User: The target is the bacterial Immunity protein 51: MNNNFDEKIKPFFFVEHENTASLCLNVGEYKAEIFEEREDEGFEGSGYDWQSLALVFLDEKVPELRDVIDFDSEASMFCAYSSDIEALKKFALLFKEACEDDKLIRDLFSRAELD
The starting nanobody, numbered sequentially, is: QVQLVESGGGLVQPGGSLRLSCAASGRGLGRVFSRSLAWFRQAPGQGLEAVATITSRQGSTYYADSVKGRFTISRDNSKNTLYLQMNSLRAEDTAVYYCAALRFLTGEVVYWGQGTLVTVSS

Computed backbone of the complex, before any changes:
């Protein structure tokens, strides 16, 4: 049976472990165009760049989650994780929804910091 | 290229205290300080031992049994600095201490520091 949650968050995918979970994205296709708009500053759409965007989203839209979401991103993969699985699920749904709102996500990205 | 640099090591008497610091220099500080961080140590003739770890935003800590109650790991994300407060030091705490940034789940070290020597001796 397909999980409605898993379908809603695609192309992000959710991995549960014994006491934690991860929200991951293989980067390079989904919403790559927003990162291209700041390519001259050094953004490449890497997992690190996605993490920078997610940090702005956490701080501005869901600040109640900022202290429970950690990151394990690398160049080819965005990765967020938490021991609070329900908080991570909430983050996944809301972040995906924000990514689908082109005006909102570009506004948030305008404040993302290049690492 | 990011570099992790420990400081605060030195010679101290048994029962004394030291505070180690780990700071980063170079580009990519966020790639280090968004991760779980840890202190490792290596005593002469011994293998590498994980001493303490701390997660980034959640701030959860874990300690080796040999140091519980005596050592405290902390981090200041606004200063991109990791600390180890070492109290009630014993001769067996003599080692080179390394800070490290960890991968989630596996605990694999992604970034190593250069090491600082702590000697506990009369």
């Amino acid at each position: 049976m397909n999980n409605n949650f898993d379908e809603k968050i695609k192309p992000f995918f959710f991995v549960e472990h014994e006491n934690t979970a991860s929200l991951c994205l293989n980067v390079g296709e989904y919403k790559a165009e927003i990162f291209e708009e700041r390519e001259d500053e050094g953004f490449e759409g890497s997992g690190y760049d996605w993490q920078s965007l997610a940090l702005v989203f956490l701080d501005e839209k869901v600040p109640e989650l900022r202290d429970v979401i950690d990151f394990d991103s690398e160049a080819s993969m965005f990765c967020a994780y938490s021991s609070d699985i329900e908080a991570l699920k909430k983050f996944a749904l809301l972040f995906k929804e924000a990514c689908e709102d082109d005006k909102l996500i570009r506004d948030l990205f305008s404040r993302a910091e290049l690492d | 290229q990011v570099q992790l640099v420990e400081s605060g090591g030195g010679l101290v008497q048994p029962g004394g205290s030291l505070r180690l610091s780990c700071a980063a220099s170079g580009r990519g500080l966020g790639r280090v300080f968004s991760r779980s961080l840890a202190w490792f140590r290596q005593a002469p003739g011994q293998g590498l031992e994980a001493v303490a770890t701390i997660t980034s935003r959640q701030g959860s800590t874990y300690y080796a049994d040999s140091v519980k109650g005596r050592f405290t790991i902390s981090r200041d994300n606004s200063k991109n600095t990791l600390y180890l407060q070492m109290n009630s030091l014993r001769a067996e705490d003599t080692a080179v201490y390394y800070c490290a940034a960890l991968r989630f789940l596996t605990g694999e070290v992604v970034y190593w520091g250069q090491g600082t020597l702590v000697t506990v001796s009369s």

Model: All structures and binding effects discussed here are computed predictions rather than measurements.

User: What does the binder mutation F104I do?

Model: F104, in CDR3, rests against target T20, D72 and Y81, and its backbone hydrogen-bonds to D72. The mutant ranks lower than the start, which remains the running best. The model cannot place it reliably. Branched isoleucine probably covers this surface less well than a flat ring.

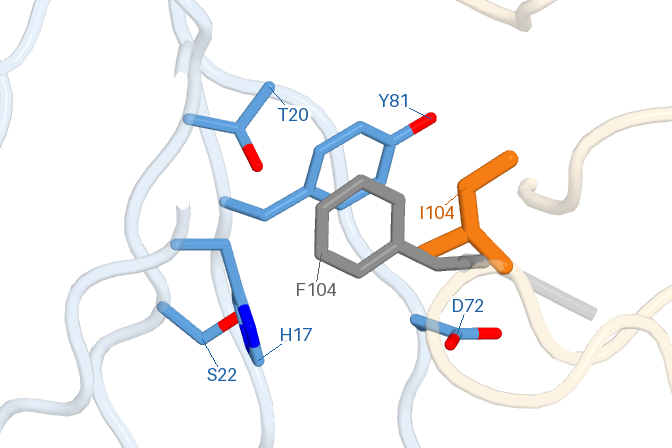
F104I is shown with the old side chain gray, the new one orange, and target residues including T20, D72 and Y81 blue. In every panel, a dashed line is a polar contact in that particular model; only those that persist from model to model count as bonds in the text.

User: What about Q58G, in CDR2?

Model: Q58 touches target V68 and hydrogen-bonds to D70 and S83. With glycine, the nanobody is less likely to bind, by the model. Its position becomes uncertain, plausibly because no side chain remains to make those bonds.

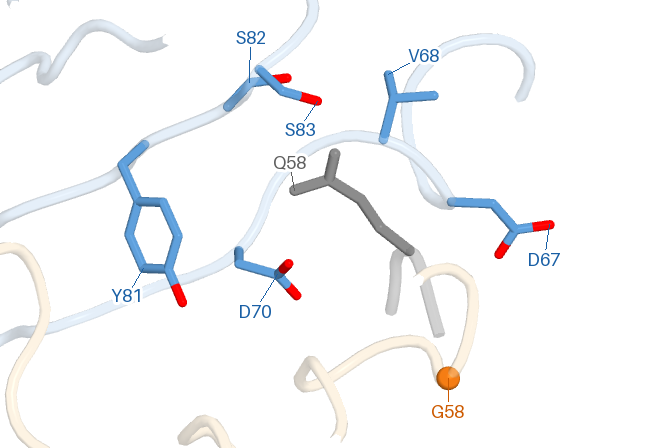
Q58G is laid onto the earlier design's pose beside target V68, D70 and S83.

User: And Q58T?

Model: Threonine replaces the same glutamine at target V68, D70 and S83, and is predicted to be harmful. No dependable arrangement emerges. Though polar, threonine may be too short to reach glutamine's partners.

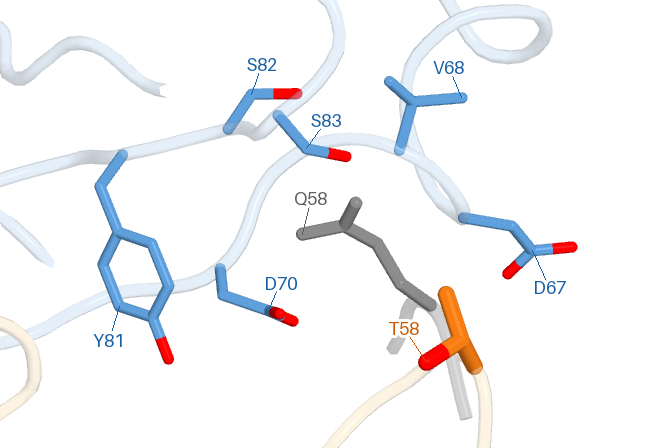
Q58T appears with target V68, D70 and S83.

User: How does R57N fare next door?

Model: R57 hydrogen-bonds to the backbone of target R66, lies against D67, and bonds to D70 through its own backbone. The mutant ranks about the same and is not carried forward. Asparagine keeps the D67 and D70 contacts and bonds to the backbone of I69 instead of R66, suggesting that a neutral amide can stand in for arginine.

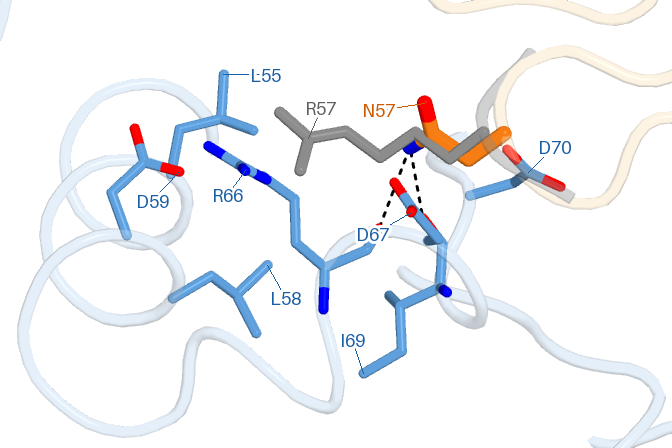
R57N is drawn among target R66, D67, I69 and D70.

User: What happens with F104L?

Model: Leucine replaces the ring that meets target T20, D72 and Y81. By the model, binding is less likely, and the geometry is unresolved. Since isoleucine also ranks lower, hydrophobicity alone seems insufficient, and aromatic shape probably matters.

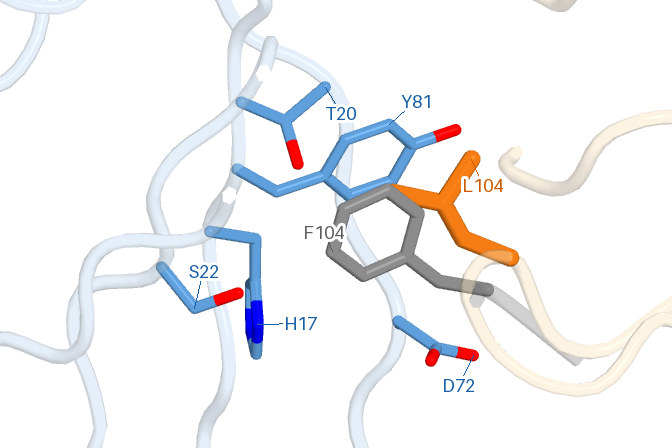
F104L is shown near target T20, D72 and Y81.

User: What about R57H?

Model: This changes the arginine contacting target R66, D67 and D70. The mutant ranks lower, with no trustworthy placement. Histidine can form hydrogen bonds, but its rigid ring may not aim them as arginine or asparagine does.

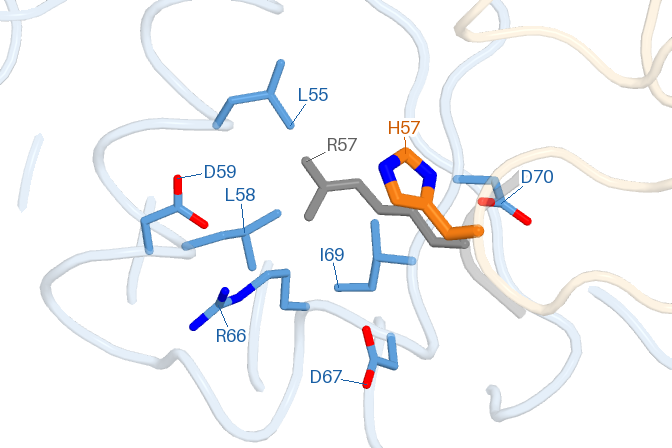
Target R66, D67, I69 and D70 accompany R57H.

User: And R57G?

Model: Glycine removes the side chain that reaches target R66 and D67. The mutation is predicted to be harmful, and its contacts are uncertain. A backbone bond to D70 remains chemically possible, but lost side-chain bonding and a looser loop could both hurt.

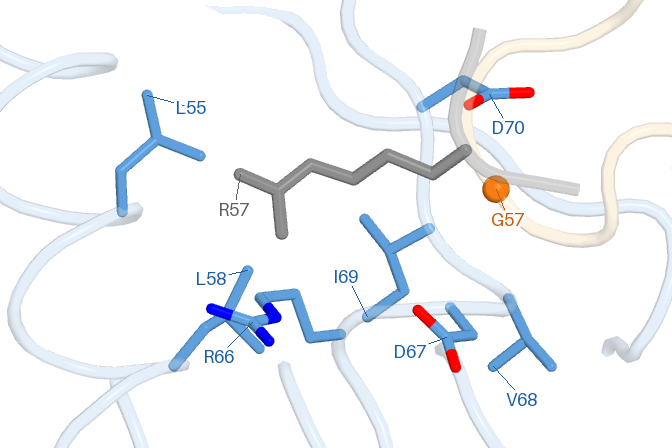
R57G appears beside target R66, D67 and D70.

User: What does R31N do in CDR1?

Model: R31 leans on target Y48, while its backbone hydrogen-bonds to D115. The model finds this mutant less likely to bind and gives no clear bound arrangement. Asparagine probably lacks the length to lie along the tyrosine ring.

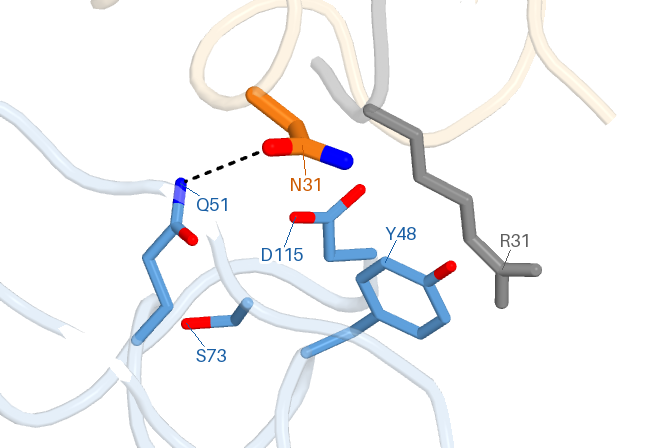
R31N is drawn with target Y48, Q51 and D115.

User: And R31Y?

Model: Tyrosine takes arginine's place by target Y48 and D115, and ranks lower. Its contacts cannot be assigned reliably. Neither a small amide nor a large ring substitutes, so arginine's flexible reach and positive charge may both count near acidic D115.

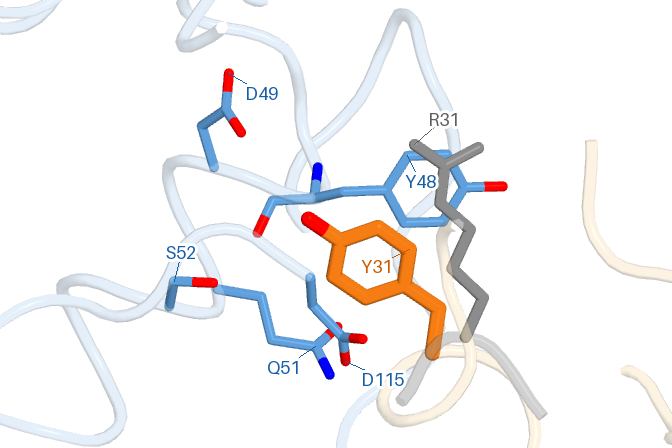
R31Y is shown with target Y48, D49 and D115.

User: How does R57E compare?

Model: The original arginine contacts target R66, D67 and D70. Reversing its charge is predicted to be harmful and leaves the complex poorly defined. Target D67 and D70 plausibly repel glutamate, which would fit their tolerance of neutral asparagine.

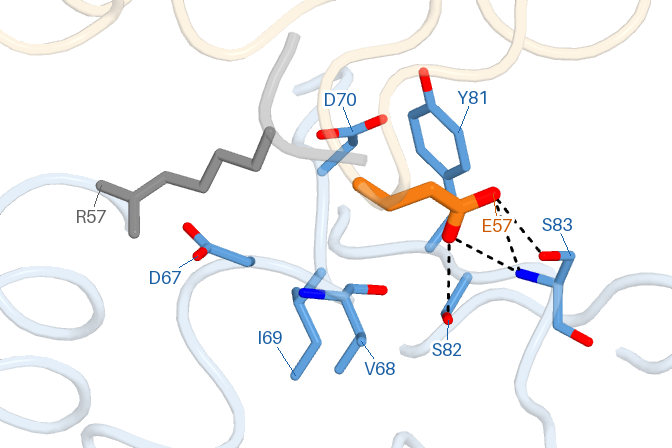
R57E appears with target D67, V68, I69 and D70.

User: What about L105G, in CDR3?

Model: L105 sits against target H17. The mutant ranks lower, so the start is still the running best. The model settles on no convincing placement. Glycine removes a hydrophobic surface and may also loosen the loop carrying binder F104.

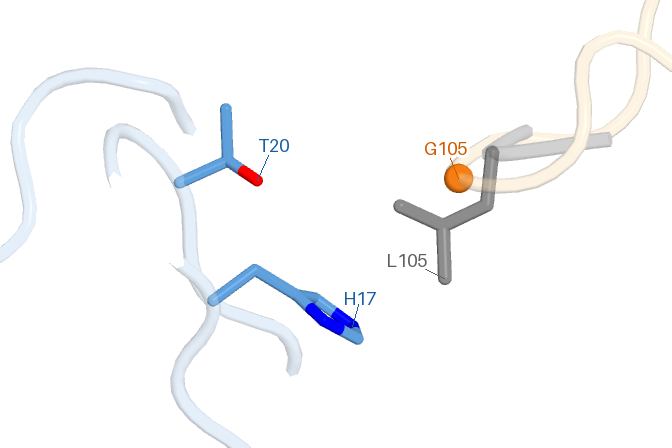
L105G is drawn beside target H17 and T20.

User: What happens with L102I?

Model: L102, also in CDR3, only grazes target D72. The mutant ranks far higher and becomes the running best. Isoleucine makes equally little contact, but elsewhere binder R31 now rests against target D115, and the backbones of binder S56 and Q58 hydrogen-bond to target D70. Local contacts do not explain the gain. Branching nearer the backbone might shape CDR3 so that the other loops seat better.

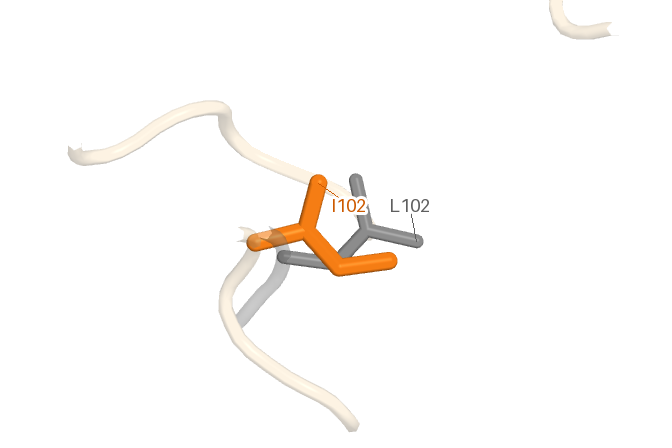
L102I is shown with no target residue close enough to draw.

User: With I102 in place, what does R103N do?

Model: R103, in CDR3, forms a salt bridge with target E74. The mutant is far more likely to bind, by the model, and is the new running best.

Asparagine gives up that bridge and nestles against target D72. Binder Q58 gains packing against target D70, and the binder's L105 backbone bonds to D72. Meanwhile, binder R35 loses its salt bridge to D72, F104 leaves target T20, and L105 leaves target H17. The smaller residue may let CDR3 fit more closely around D72, outweighing those losses.

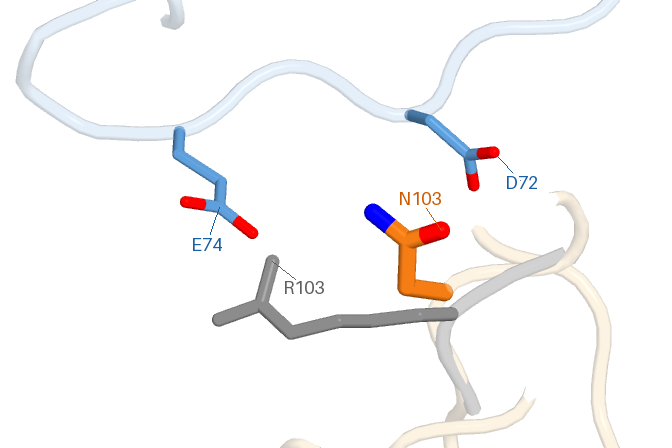
R103N appears with target D72 and E74.

User: How does L105V fare on that background?

Model: L105 now hydrogen-bonds to target D72 through its backbone. Valine ranks lower, so leucine stays. The mutant keeps that bond and touches target H17, while binder R57 gains contact with target F71. These additions do not explain the drop. Together with the glycine result, it suggests that leucine's longer side chain suits this position.

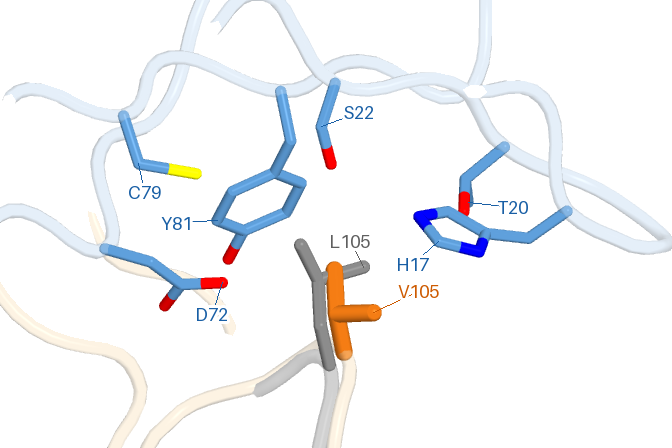
L105V is shown among target H17, D72 and Y81.

User: What about S36A, in CDR1?

Model: S36 hydrogen-bonds to target Y81. The mutation is predicted to be helpful and joins the running best. Alanine only brushes Y81, but binder L105 now lies against that ring. Removing a hydroxyl that is costly to bury may favor hydrophobic packing there.

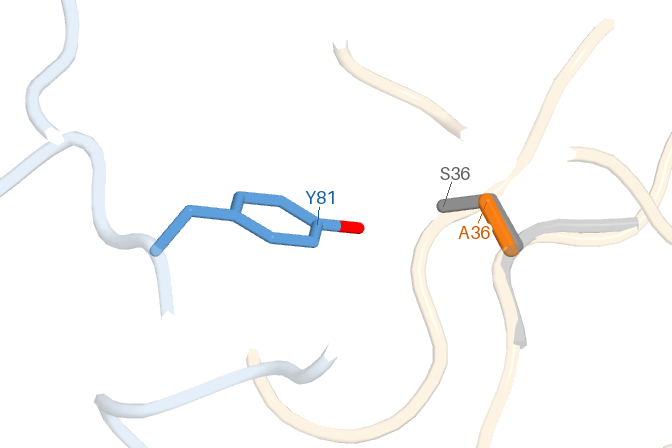
S36A is drawn next to target Y81.

User: And R35Q, beside it?

Model: In the running best, R35 hydrogen-bonds to the backbone of target S73. Glutamine ranks far lower and is not kept. No reliable complex is predicted. Its shorter side chain may miss S73, and arginine's charge may matter near target D72 and E74 even without a salt bridge.

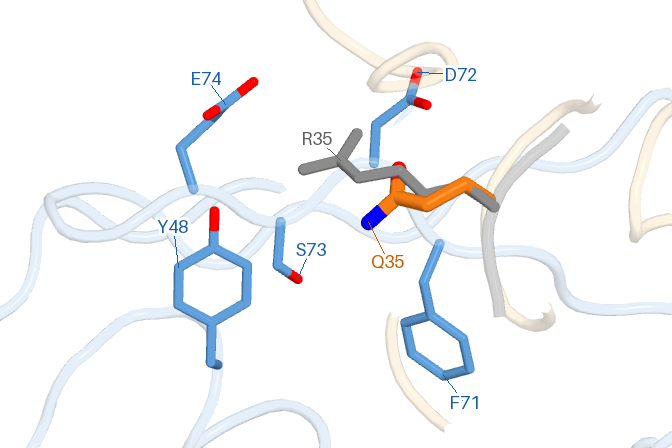
R35Q is laid onto the earlier design's pose near target D72, S73 and E74.

User: Which design is best overall?

Model: S36A+L102I+R103N ranks far higher than the start and has a confidently predicted interface. Its sequence is: QVQLVESGGGLVQPGGSLRLSCAASGRGLGRVFSRALAWFRQAPGQGLEAVATITSRQGSTYYADSVKGRFTISRDNSKNTLYLQMNSLRAEDTAVYYCAAINFLTGEVVYWGQGTLVTVSS

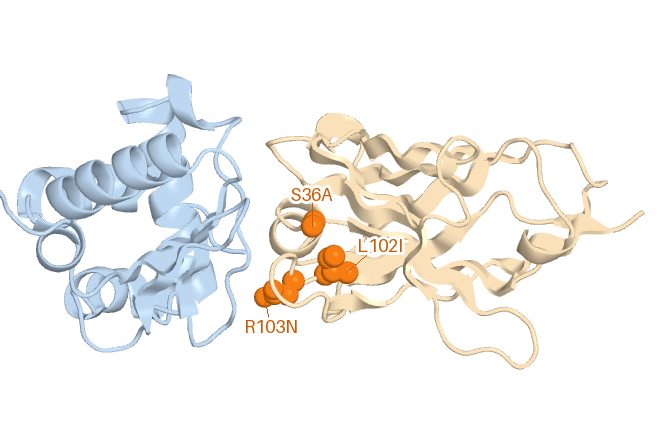
The whole final complex shows the target pale blue, the binder pale orange, and side chains differing from the start as orange spheres.

User: What does this target want from a binder?

Model: The predictions favor hydrogen bonds to the target's acidic loop residues, combined with packing against its tyrosines. The backbone of binder residues 56 to 58 engages target D70, that of F104 and L105 engages D72, and G30 and R31 engage D115. Binder T55, F104 and L105 gather around Y81 on a target strand, while R31 covers Y48 on a helix.

For binder side chains, they favor long, positive arginines at 31 and 35, small alanine at 36, arginine or asparagine at 57, and glutamine at 58, reaching target D70, S82 and S83. In CDR3, they favor isoleucine at 102, compact asparagine at 103, aromatic phenylalanine at 104 and leucine at 105.

They disfavor shortening 35, 58 or 105, placing asparagine or tyrosine at 31, putting glutamate, histidine or glycine at 57, and exchanging the ring at 104 for an aliphatic chain. Overall loop fit appears to matter more to predicted binding than keeping every salt bridge.